The target was a flavodoxin-like domain-containing protein from Bacillota, with the sequence: MKKVVVIYGSKYGTTEKYAKWISEELNCDLFSYKSIKKDNLLNYDTIIYGGGLYAGGVKGISILKNNFEKIKAKDIVIFTCGISDPKDMNNVNQINANINRIFDLQKNKITIFNLRGGIDYSKLTFLHKTMMKMLKKKVENIEEENLTNENREFLDTYGKKVYFMDKTEIRDIADFVKKKMNL

The starting binder was a 126-residue nanobody (VHH): EVQLVESGGGLVQAGDSLRLSCTASGRSISGALVAWFRQAPGKEREFVSVILVVGGSTDYADSVRGRFSISADSAKNTVYLQMNSLKPEDTAVYYCAVREEITMIMDFEEGLFSHWGQGTQVTVSS

The two are predicted to dock like this:
Amino acid sequence: MKKVVVIYGSKYGTTEKYAKWISEELNCDLFSYKSIKKDNLLNYDTIIYGGGLYAGGVKGISILKNNFEKIKAKDIVIFTCGISDPKDMNNVNQINANINRIFDLQKNKITIFNLRGGIDYSKLTFLHKTMMKMLKKKVENIEEENLTNENREFLDTYGKKVYFMDKTEIRDIADFVKKKMNL
Amino acid sequence: EVQLVESGGGLVQAGDSLRLSCTASGRSISGALVAWFRQAPGKEREFVSVILVVGGSTDYADSVRGRFSISADSAKNTVYLQMNSLKPEDTAVYYCAVREEITMIMDFEEGLFSHWGQGTQVTVSS
């Protein structure tokens, strides 16, 4: 029987919540990246890692990077959880390019899912607040006919506390893993 | 096209200070994020510090917070990295990079930076 684990790195709890939903759907083991020992990592056939997108990259990705030579033959699934709309391919390409620099996706079989969490502007750093202000000015200068739904959603939610999480988004991840388990 | 040239690297003793400069040409950096990255021998390139040149907002990697200070002089189209209390583990090639496109992606991974300098060597002896 193939063994599956979900491991997560989360700062604001949204990545953890997705990880819990995935582990419940798959009825599998669940750990924080801080709590799993690397020797236990080797006991699994499928490793699902979920990381929040923060300054400095994907939270906790070093657990995979530091052990990659030992686990690269396993089935590896990564999901990211950030504030960017994953329906916009520019956002997806930027996130996945960062992952590609770590793992060389041309050589290694790693499947990536990009999920959306939430944002609380009161918790942003001054740098991030200023970046969002600059983005707001840029989007406000776009002609109405060229505004995307992502642009409109950004303007509508600016400065607020919003929750973009959708439990149904874990279905694609769970279905992919069930296929790998030959179910 | 923006071009970036780093300067100010060198050999120093542990505990010393050093100031790096990153001068841009061909385009103003006043609306951009400018960051310093470093690459130690045998290691991956890592984020050090970033400034949003307009407004002067900054952020730092935890390993340098409190020791390094990033600043900008828009009139000279230049960003500085003041490195205090240097340690042997700060030994690396330091690169400056610019990110002109601002999106909702709030990380500073190197793949988000479009133009890079050639780097300047900093060596800290014990």

The target site comprised helical residues, including stretches from Asn91 to Arg101 and Phe126 to Lys138, together with strand residue Leu53 and loops at Tyr54–Gly57 and Ile83–Ser84. Numbering is sequential, following no antibody scheme. All structures and binding outcomes were computed, and none was measured. Each round changed the binder's parent sequence, the best design so far, and was judged against it.

## Round 1: Position 106

Met106→Phe altered CDR3 of the starting binder, which had no reliable placement on the target and thus no assignable contacts. The change was predicted to be affinity-neutral and was not kept. The variant's placement remained uncertain.

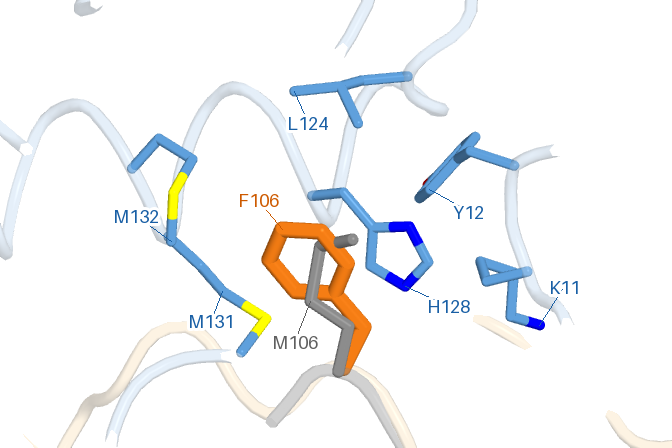
Met106→Phe near target Tyr12, His128 and Met132, with the old binder overlaid on the new pose (old side chain gray, new orange, target residues blue). Dashes in these pictures mark polar contacts in a single prediction; the text goes by what most predictions agree on, which may be fewer bonds.

## Round 2: Position 31

Gly31→Glu added an acidic side chain to CDR1, again without known prior contacts. Predicted binding surpassed that of the parent sequence, and the change was kept. The binder now had a defined pose, although Glu31 only grazed target Met134, too little contact to explain the gain.

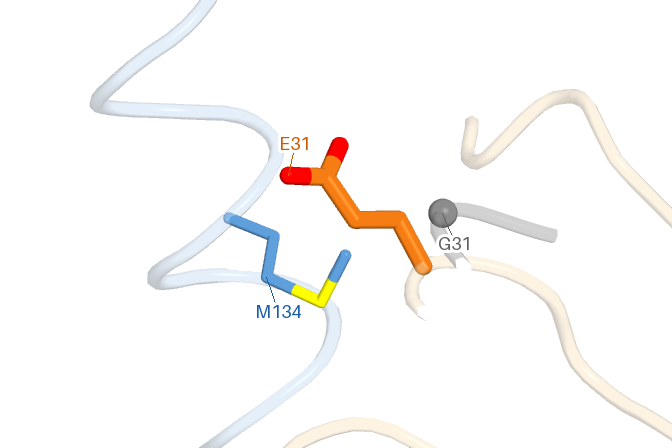
Gly31→Glu beside target Met134.

## Round 3: Position 109

Glu109→Ile replaced a CDR3 residue that lay against target Tyr54. Upon this change, the modelled complex formed less readily, and the variant was discarded. No dependable pose remained; a branched hydrophobic side chain may have suited this part of the loop poorly.

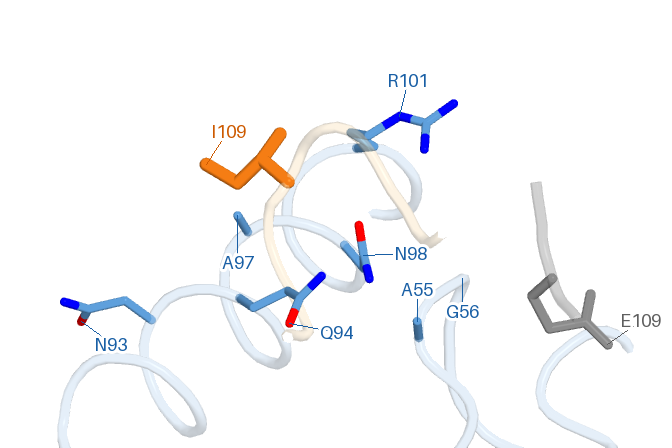
Glu109→Ile, overlaid on the earlier pose, near target Ala55, Gly56 and Asn98.

## Round 4: Positions 52 and 111

Leu52→Tyr in CDR2 was combined with Gly111→Leu in CDR3. Leu52 had rested on target Thr130, Met131 and Met134, whereas Gly111 had no consistent partner. The pair was predicted to reduce affinity and was dropped. The pose became uncertain. Tyrosine may have crowded the helix, or leucine restricted the loop, but the effects could not be separated.

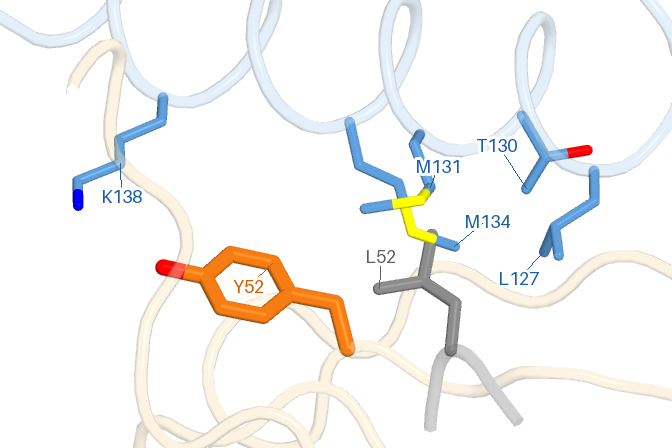
Leu52→Tyr with target Thr130, Met131 and Met134.

## Round 5: Positions 57 and 106

Ser57→Ala in CDR2 accompanied a return to Met106→Phe. Ser57 had contacted target Phe126 and Leu127, while Met106 lay among target Ile119, Leu124, His128 and Met132, its backbone hydrogen-bonded to His128. Computed binding exceeded that of the parent sequence, and both changes were carried forward.

Ala57 kept the same neighbours, and losing a hydroxyl plausibly suited their nonpolar surface. Phe106 exchanged Ile119 for target Tyr12 and retained the hydrogen bond, while binder Ile105 left target Ala55. Phenylalanine alone had appeared neutral, but before Glu31 was present, so alanine could not take sole credit.

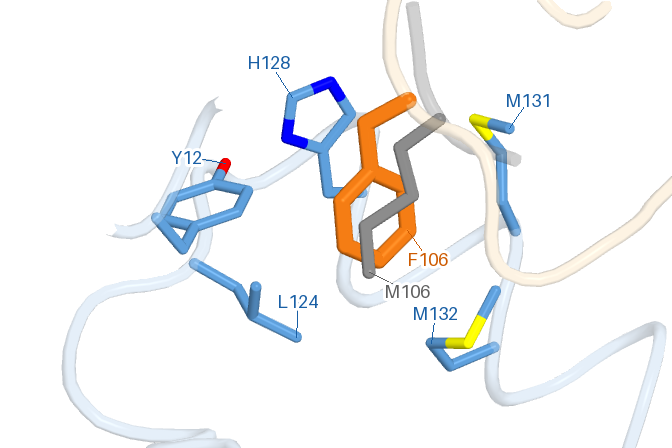
Met106→Phe among target Tyr12, Leu124, His128 and Met132, with the old binder overlaid on the new pose.

## Round 6: Position 105

Ile105→Val shortened a CDR3 side chain touching target Tyr54. The complex was predicted to form about as readily as before, and the parent sequence stood. Valine reached both Tyr54 and Ala55 of the target, suggesting that isoleucine's extra carbon contributed little in this pose.

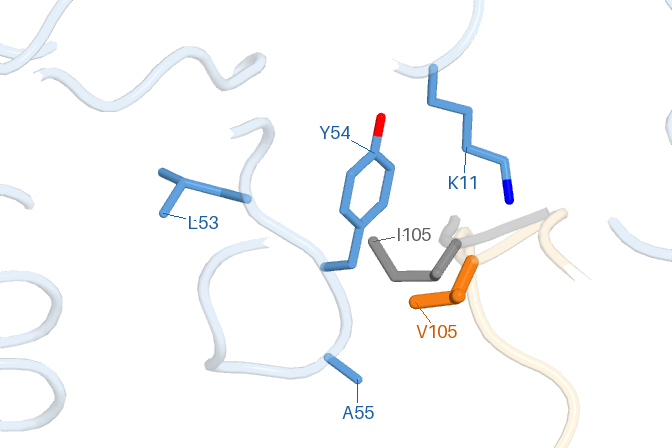
Ile105→Val beside target Tyr54 and Ala55.

## Round 7: Positions 54, 55 and 107

Val54→Ile and Gly55→Asp in CDR2 were joined by Asp107→Glu in CDR3. Val54 had touched target Met134, Gly55 had lacked a stable contact, and Asp107 had formed a salt bridge with target Lys59. The combination was affinity-reducing in the model and was set aside.

Ile54 stayed on Met134 and Asp55 met target Thr130, but Glu107 lay against target Leu53 and Gly57 without the salt bridge. Binder Phe106 also lost its backbone hydrogen bond to target His128. These two losses may have outweighed the added packing.

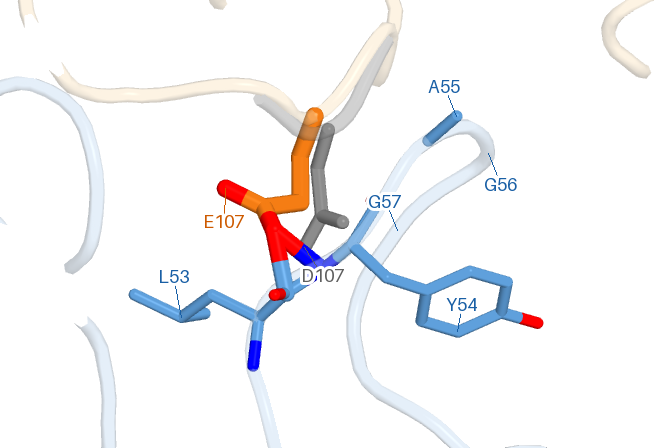
Asp107→Glu near target Leu53 and Gly57, with the old binder overlaid on the new pose.

## Round 8: Positions 57, 108 and 112

Ala57→Asn was tested with Phe108→Ile and Leu112→Ile in CDR3. On the target, Ala57 had contacted Phe126 and Leu127, Phe108 had touched Leu127, and Leu112 had touched Tyr54. Predicted binding trailed that of the parent sequence, which was retained.

The binder shifted: Asn57 moved to target Thr130, Ile108 kept Leu127, and Ile112 had no lasting partner. Binder Glu31, Leu52 and Met104 lost contact with target Met134, Met131 and Met132, respectively. Poorer coverage of this methionine-rich helix was a plausible cause, attributable to no single change.

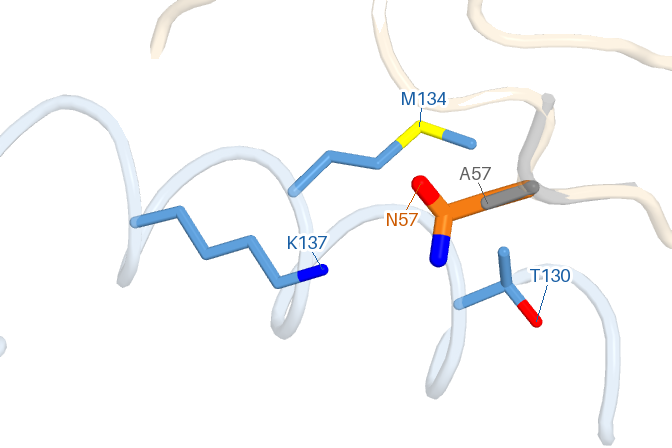
Ala57→Asn near target Thr130 and Met134, with the old binder overlaid on the new pose.

## Round 9: Positions 106 and 109

Phe106→Met was paired with Glu109→Gly. Phe106 had contacted target Tyr12, Leu124, His128 and Met132, while Glu109 had hydrogen-bonded to target Tyr33 and formed a salt bridge with target Lys59. With these changes, the modelled complex formed more readily, and both were adopted.

The pose shifted again. Met106 lay against target Tyr54, Ile83, His128 and Met132, keeping the backbone bond to His128, and Gly109 brushed target Gly56, Gly57 and Asn98. Binder Glu44 and Phe47, both in the framework, reached target Lys65 and Gly56, respectively. Binder Met104 traded target Met132 for Ser84, and binder Ile105 and Asp107 left target Tyr54 and Lys59. Together, the two flexible residues may have let CDR3 settle into an arrangement worth more than the lost salt bridges.

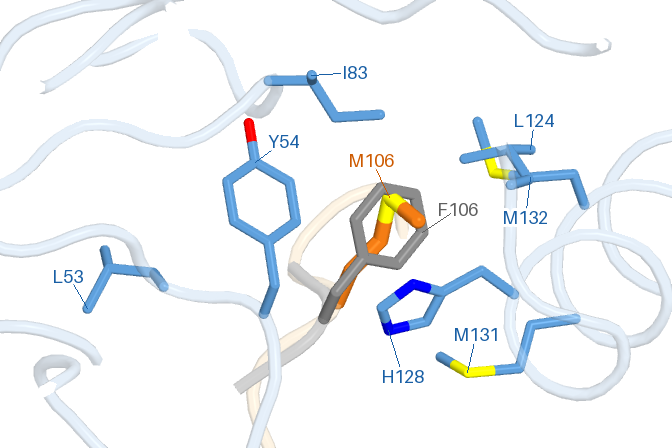
Phe106→Met among target Tyr54, Ile83, His128 and Met132, with the old binder overlaid on the new pose.

## Round 10: Position 103

Thr103→Asp introduced a charge where CDR3 lightly touched target Leu135. The change was predicted to reduce affinity sharply and was rejected. Asp103 only skimmed target Gln94 and Leu135, yet the binder moved. Its Phe47 and Met104 lost target Gly56 and Ser84, and its Asp107 lost a hydrogen bond to the target Gly57 backbone. A carboxylate, costly to strip of water, was probably ill suited beside leucine.

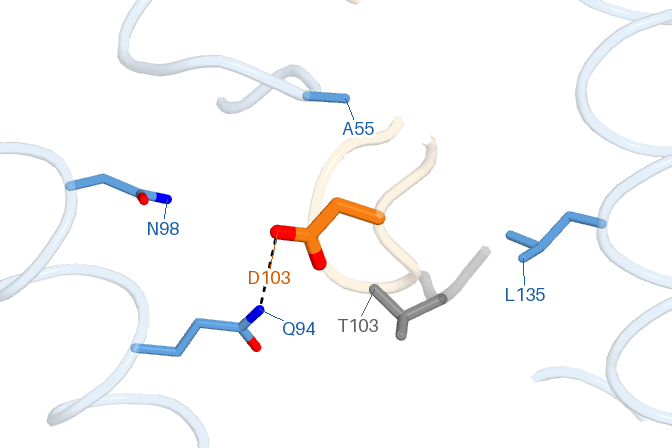
Thr103→Asp near target Gln94 and Leu135.

## Round 11: Positions 107 and 112

Asp107→Gly was combined with Leu112→Asn. Asp107 had hydrogen-bonded to the target backbone at Leu53, Ala55, Gly56 and Gly57, and Leu112 had rested on target Gln94. Computed binding fell short of that of the parent sequence, and the pair was not kept.

Gly107 had no consistent partner, Asn112 scarcely reached Gln94, and binder Phe47 left target Gly56. Binder Phe108 gained target His128 and binder Glu110 formed a salt bridge with target Arg101, apparently without offsetting the lost hydrogen bonds.

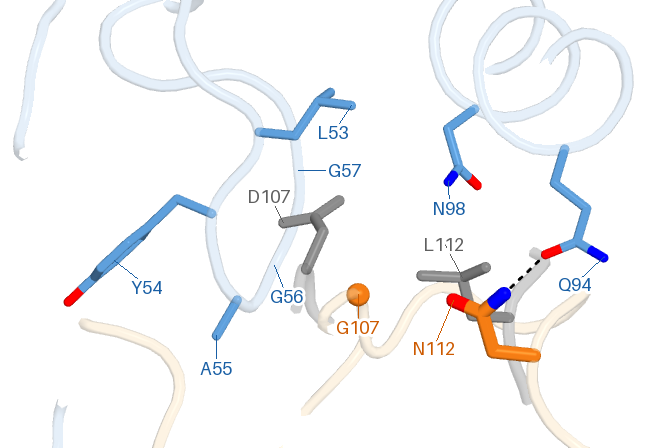
Asp107→Gly and Leu112→Asn near target Leu53–Gly57, Gln94 and Asn98.

## Round 12: Positions 105, 107 and 112

Asp107→Gly and Leu112→Asn were applied to the same parent sequence, now with Ile105→Val. Ile105 had contacted target Asn91 and Gln94. This time the complex was predicted to form more readily, and all three changes were kept.

Val105 added target Ile95 to its neighbours, and Gly107 grazed target Leu53, Tyr54, Gly57 and Asn98. Asn112 now hydrogen-bonded to target Asn98 and the Gln94 backbone. Binder Arg45 and Arg99 gained hydrogen bonds to target Lys65 and Gln94, respectively, and binder Asp59 reached target Ala55. Only valine distinguished this variant from the previous one, so it made the difference here despite appearing neutral in round 6. Its smaller size may have let the loop seat against the helix, bringing Asn112 within bonding range.

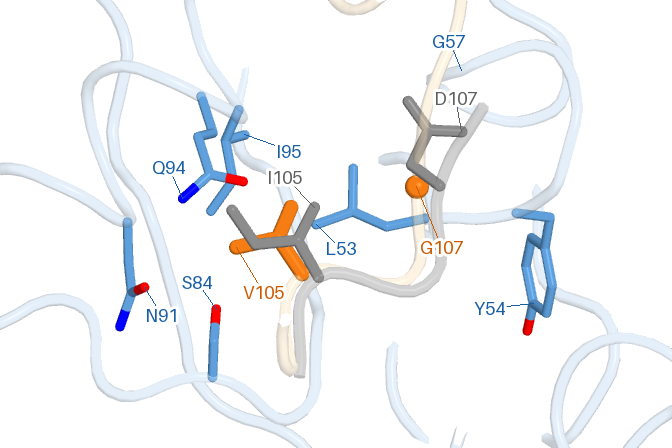
Asp107→Gly and Ile105→Val near target Leu53, Gly57, Asn91, Gln94 and Ile95.

## Round 13: Positions 109 and 110

Gly109→Ser and Glu110→Trp replaced neighbouring CDR3 residues whose backbones both hydrogen-bonded to target Asn98; Glu110 also formed a salt bridge with target Arg101. The pair was strongly affinity-reducing in the prediction and was discarded. The binder could no longer be placed reliably. Tryptophan removed the complementary charge and added bulk, while serine may have disfavoured a conformation open to glycine; either could have been responsible.

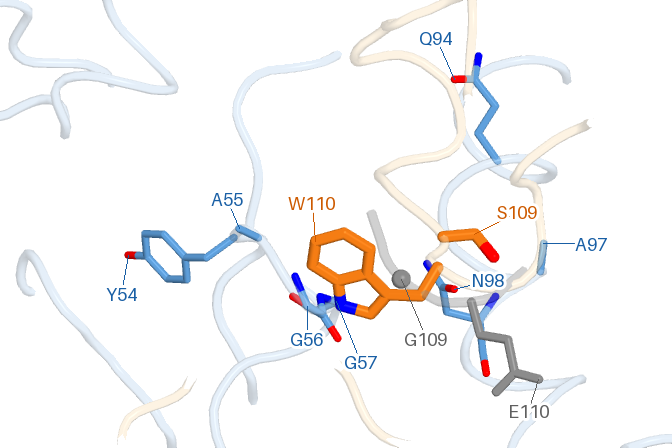
Gly109→Ser and Glu110→Trp, overlaid on the earlier pose, near target Gly56, Gln94 and Asn98.

## Round 14: Position 106

Met106→Trp enlarged a residue lying among target Ile83, His128, Met131 and Met132, with a backbone hydrogen bond to His128. Predicted binding was weaker than for the parent sequence, so methionine stayed.

Tryptophan reached target Ile119 and Leu124 but lost Met131 and the hydrogen bond. Binder Leu33, Asp59 and Ile102 also left target Met131, Ala55 and Met134, respectively. The pocket had accommodated phenylalanine in an earlier pose, but the larger indole probably displaced the surrounding interface.

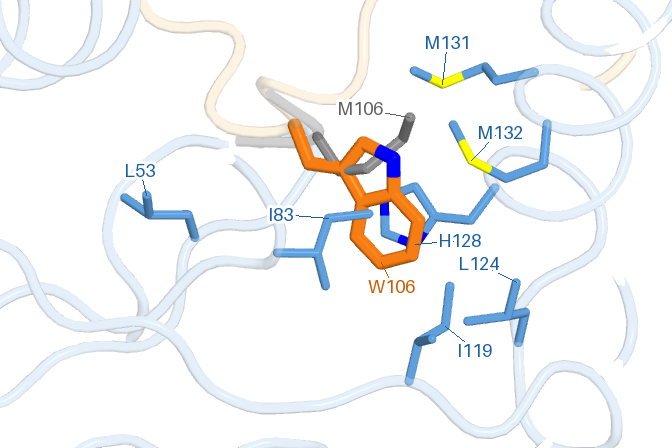
Met106→Trp among target Ile83, Ile119, Leu124, His128 and Met132.

## Round 15: Position 99

Arg99→Lys conserved the charge of a CDR3 residue hydrogen-bonded to target Gln94. Upon this change, the modelled complex formed more readily, and lysine was kept. Lys99 made only marginal contact with Gln94, and binder Leu33 lost target Met131, so the contacts did not account for the improvement.

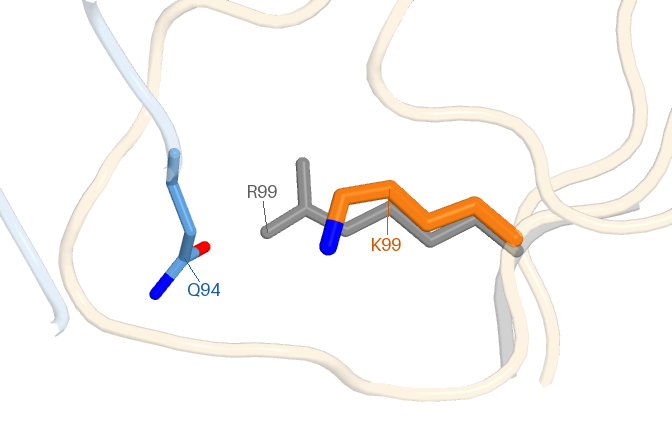
Arg99→Lys beside target Gln94.

## The final design and the target's preferences

The round 15 variant was best overall, with a confidently modelled interface and far better predicted binding than the start. It carried Gly31→Glu, Ser57→Ala, Arg99→Lys, Ile105→Val, Asp107→Gly, Glu109→Gly and Leu112→Asn.

Its sequence was: EVQLVESGGGLVQAGDSLRLSCTASGRSISEALVAWFRQAPGKEREFVSVILVVGGATDYADSVRGRFSISADSAKNTVYLQMNSLKPEDTAVYYCAVKEEITMVMGFGEGNFSHWGQGTQVTVSS

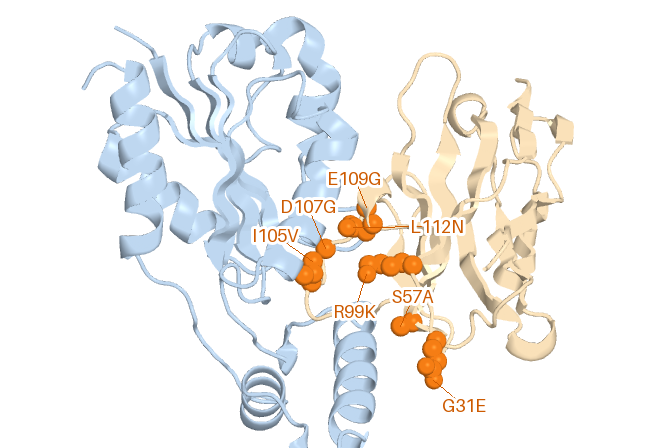
The final complex, with the target pale blue, the binder pale orange and side chains differing from the start as orange spheres.

The predictions favoured nonpolar side chains of modest size over the target's Phe126–Leu135 helix, supplied by binder Leu52, Val54, Ala57 and Ile102. Binder Met104 and Met106 extended this packing to target Ile83, with Met106 also bonding through its backbone to target His128. Binder Phe108 covered target Leu127 and Met131 while its backbone paired with the target's Tyr54–Gly57 loop, beside binder framework residue Phe47.

The target's Asn91–Arg101 helix was best matched by compact or polar binder residues: Val105 against Asn91 and Gln94, Thr103 bonded to Gln94, Asn112 to Gln94 and Asn98, the Gly109 backbone to Asn98, and Glu110 paired with Arg101. Glycine at binder position 107 and asparagine at 112 were favoured only alongside Val105.

The predictions argued against aspartate at binder position 103, tryptophan at 106, isoleucine at 109, and replacing Gly109 and Glu110 together with serine and tryptophan. Overall, they favoured a flexible CDR3 that preserved its backbone hydrogen bonds and covered the target's methionines without excess bulk.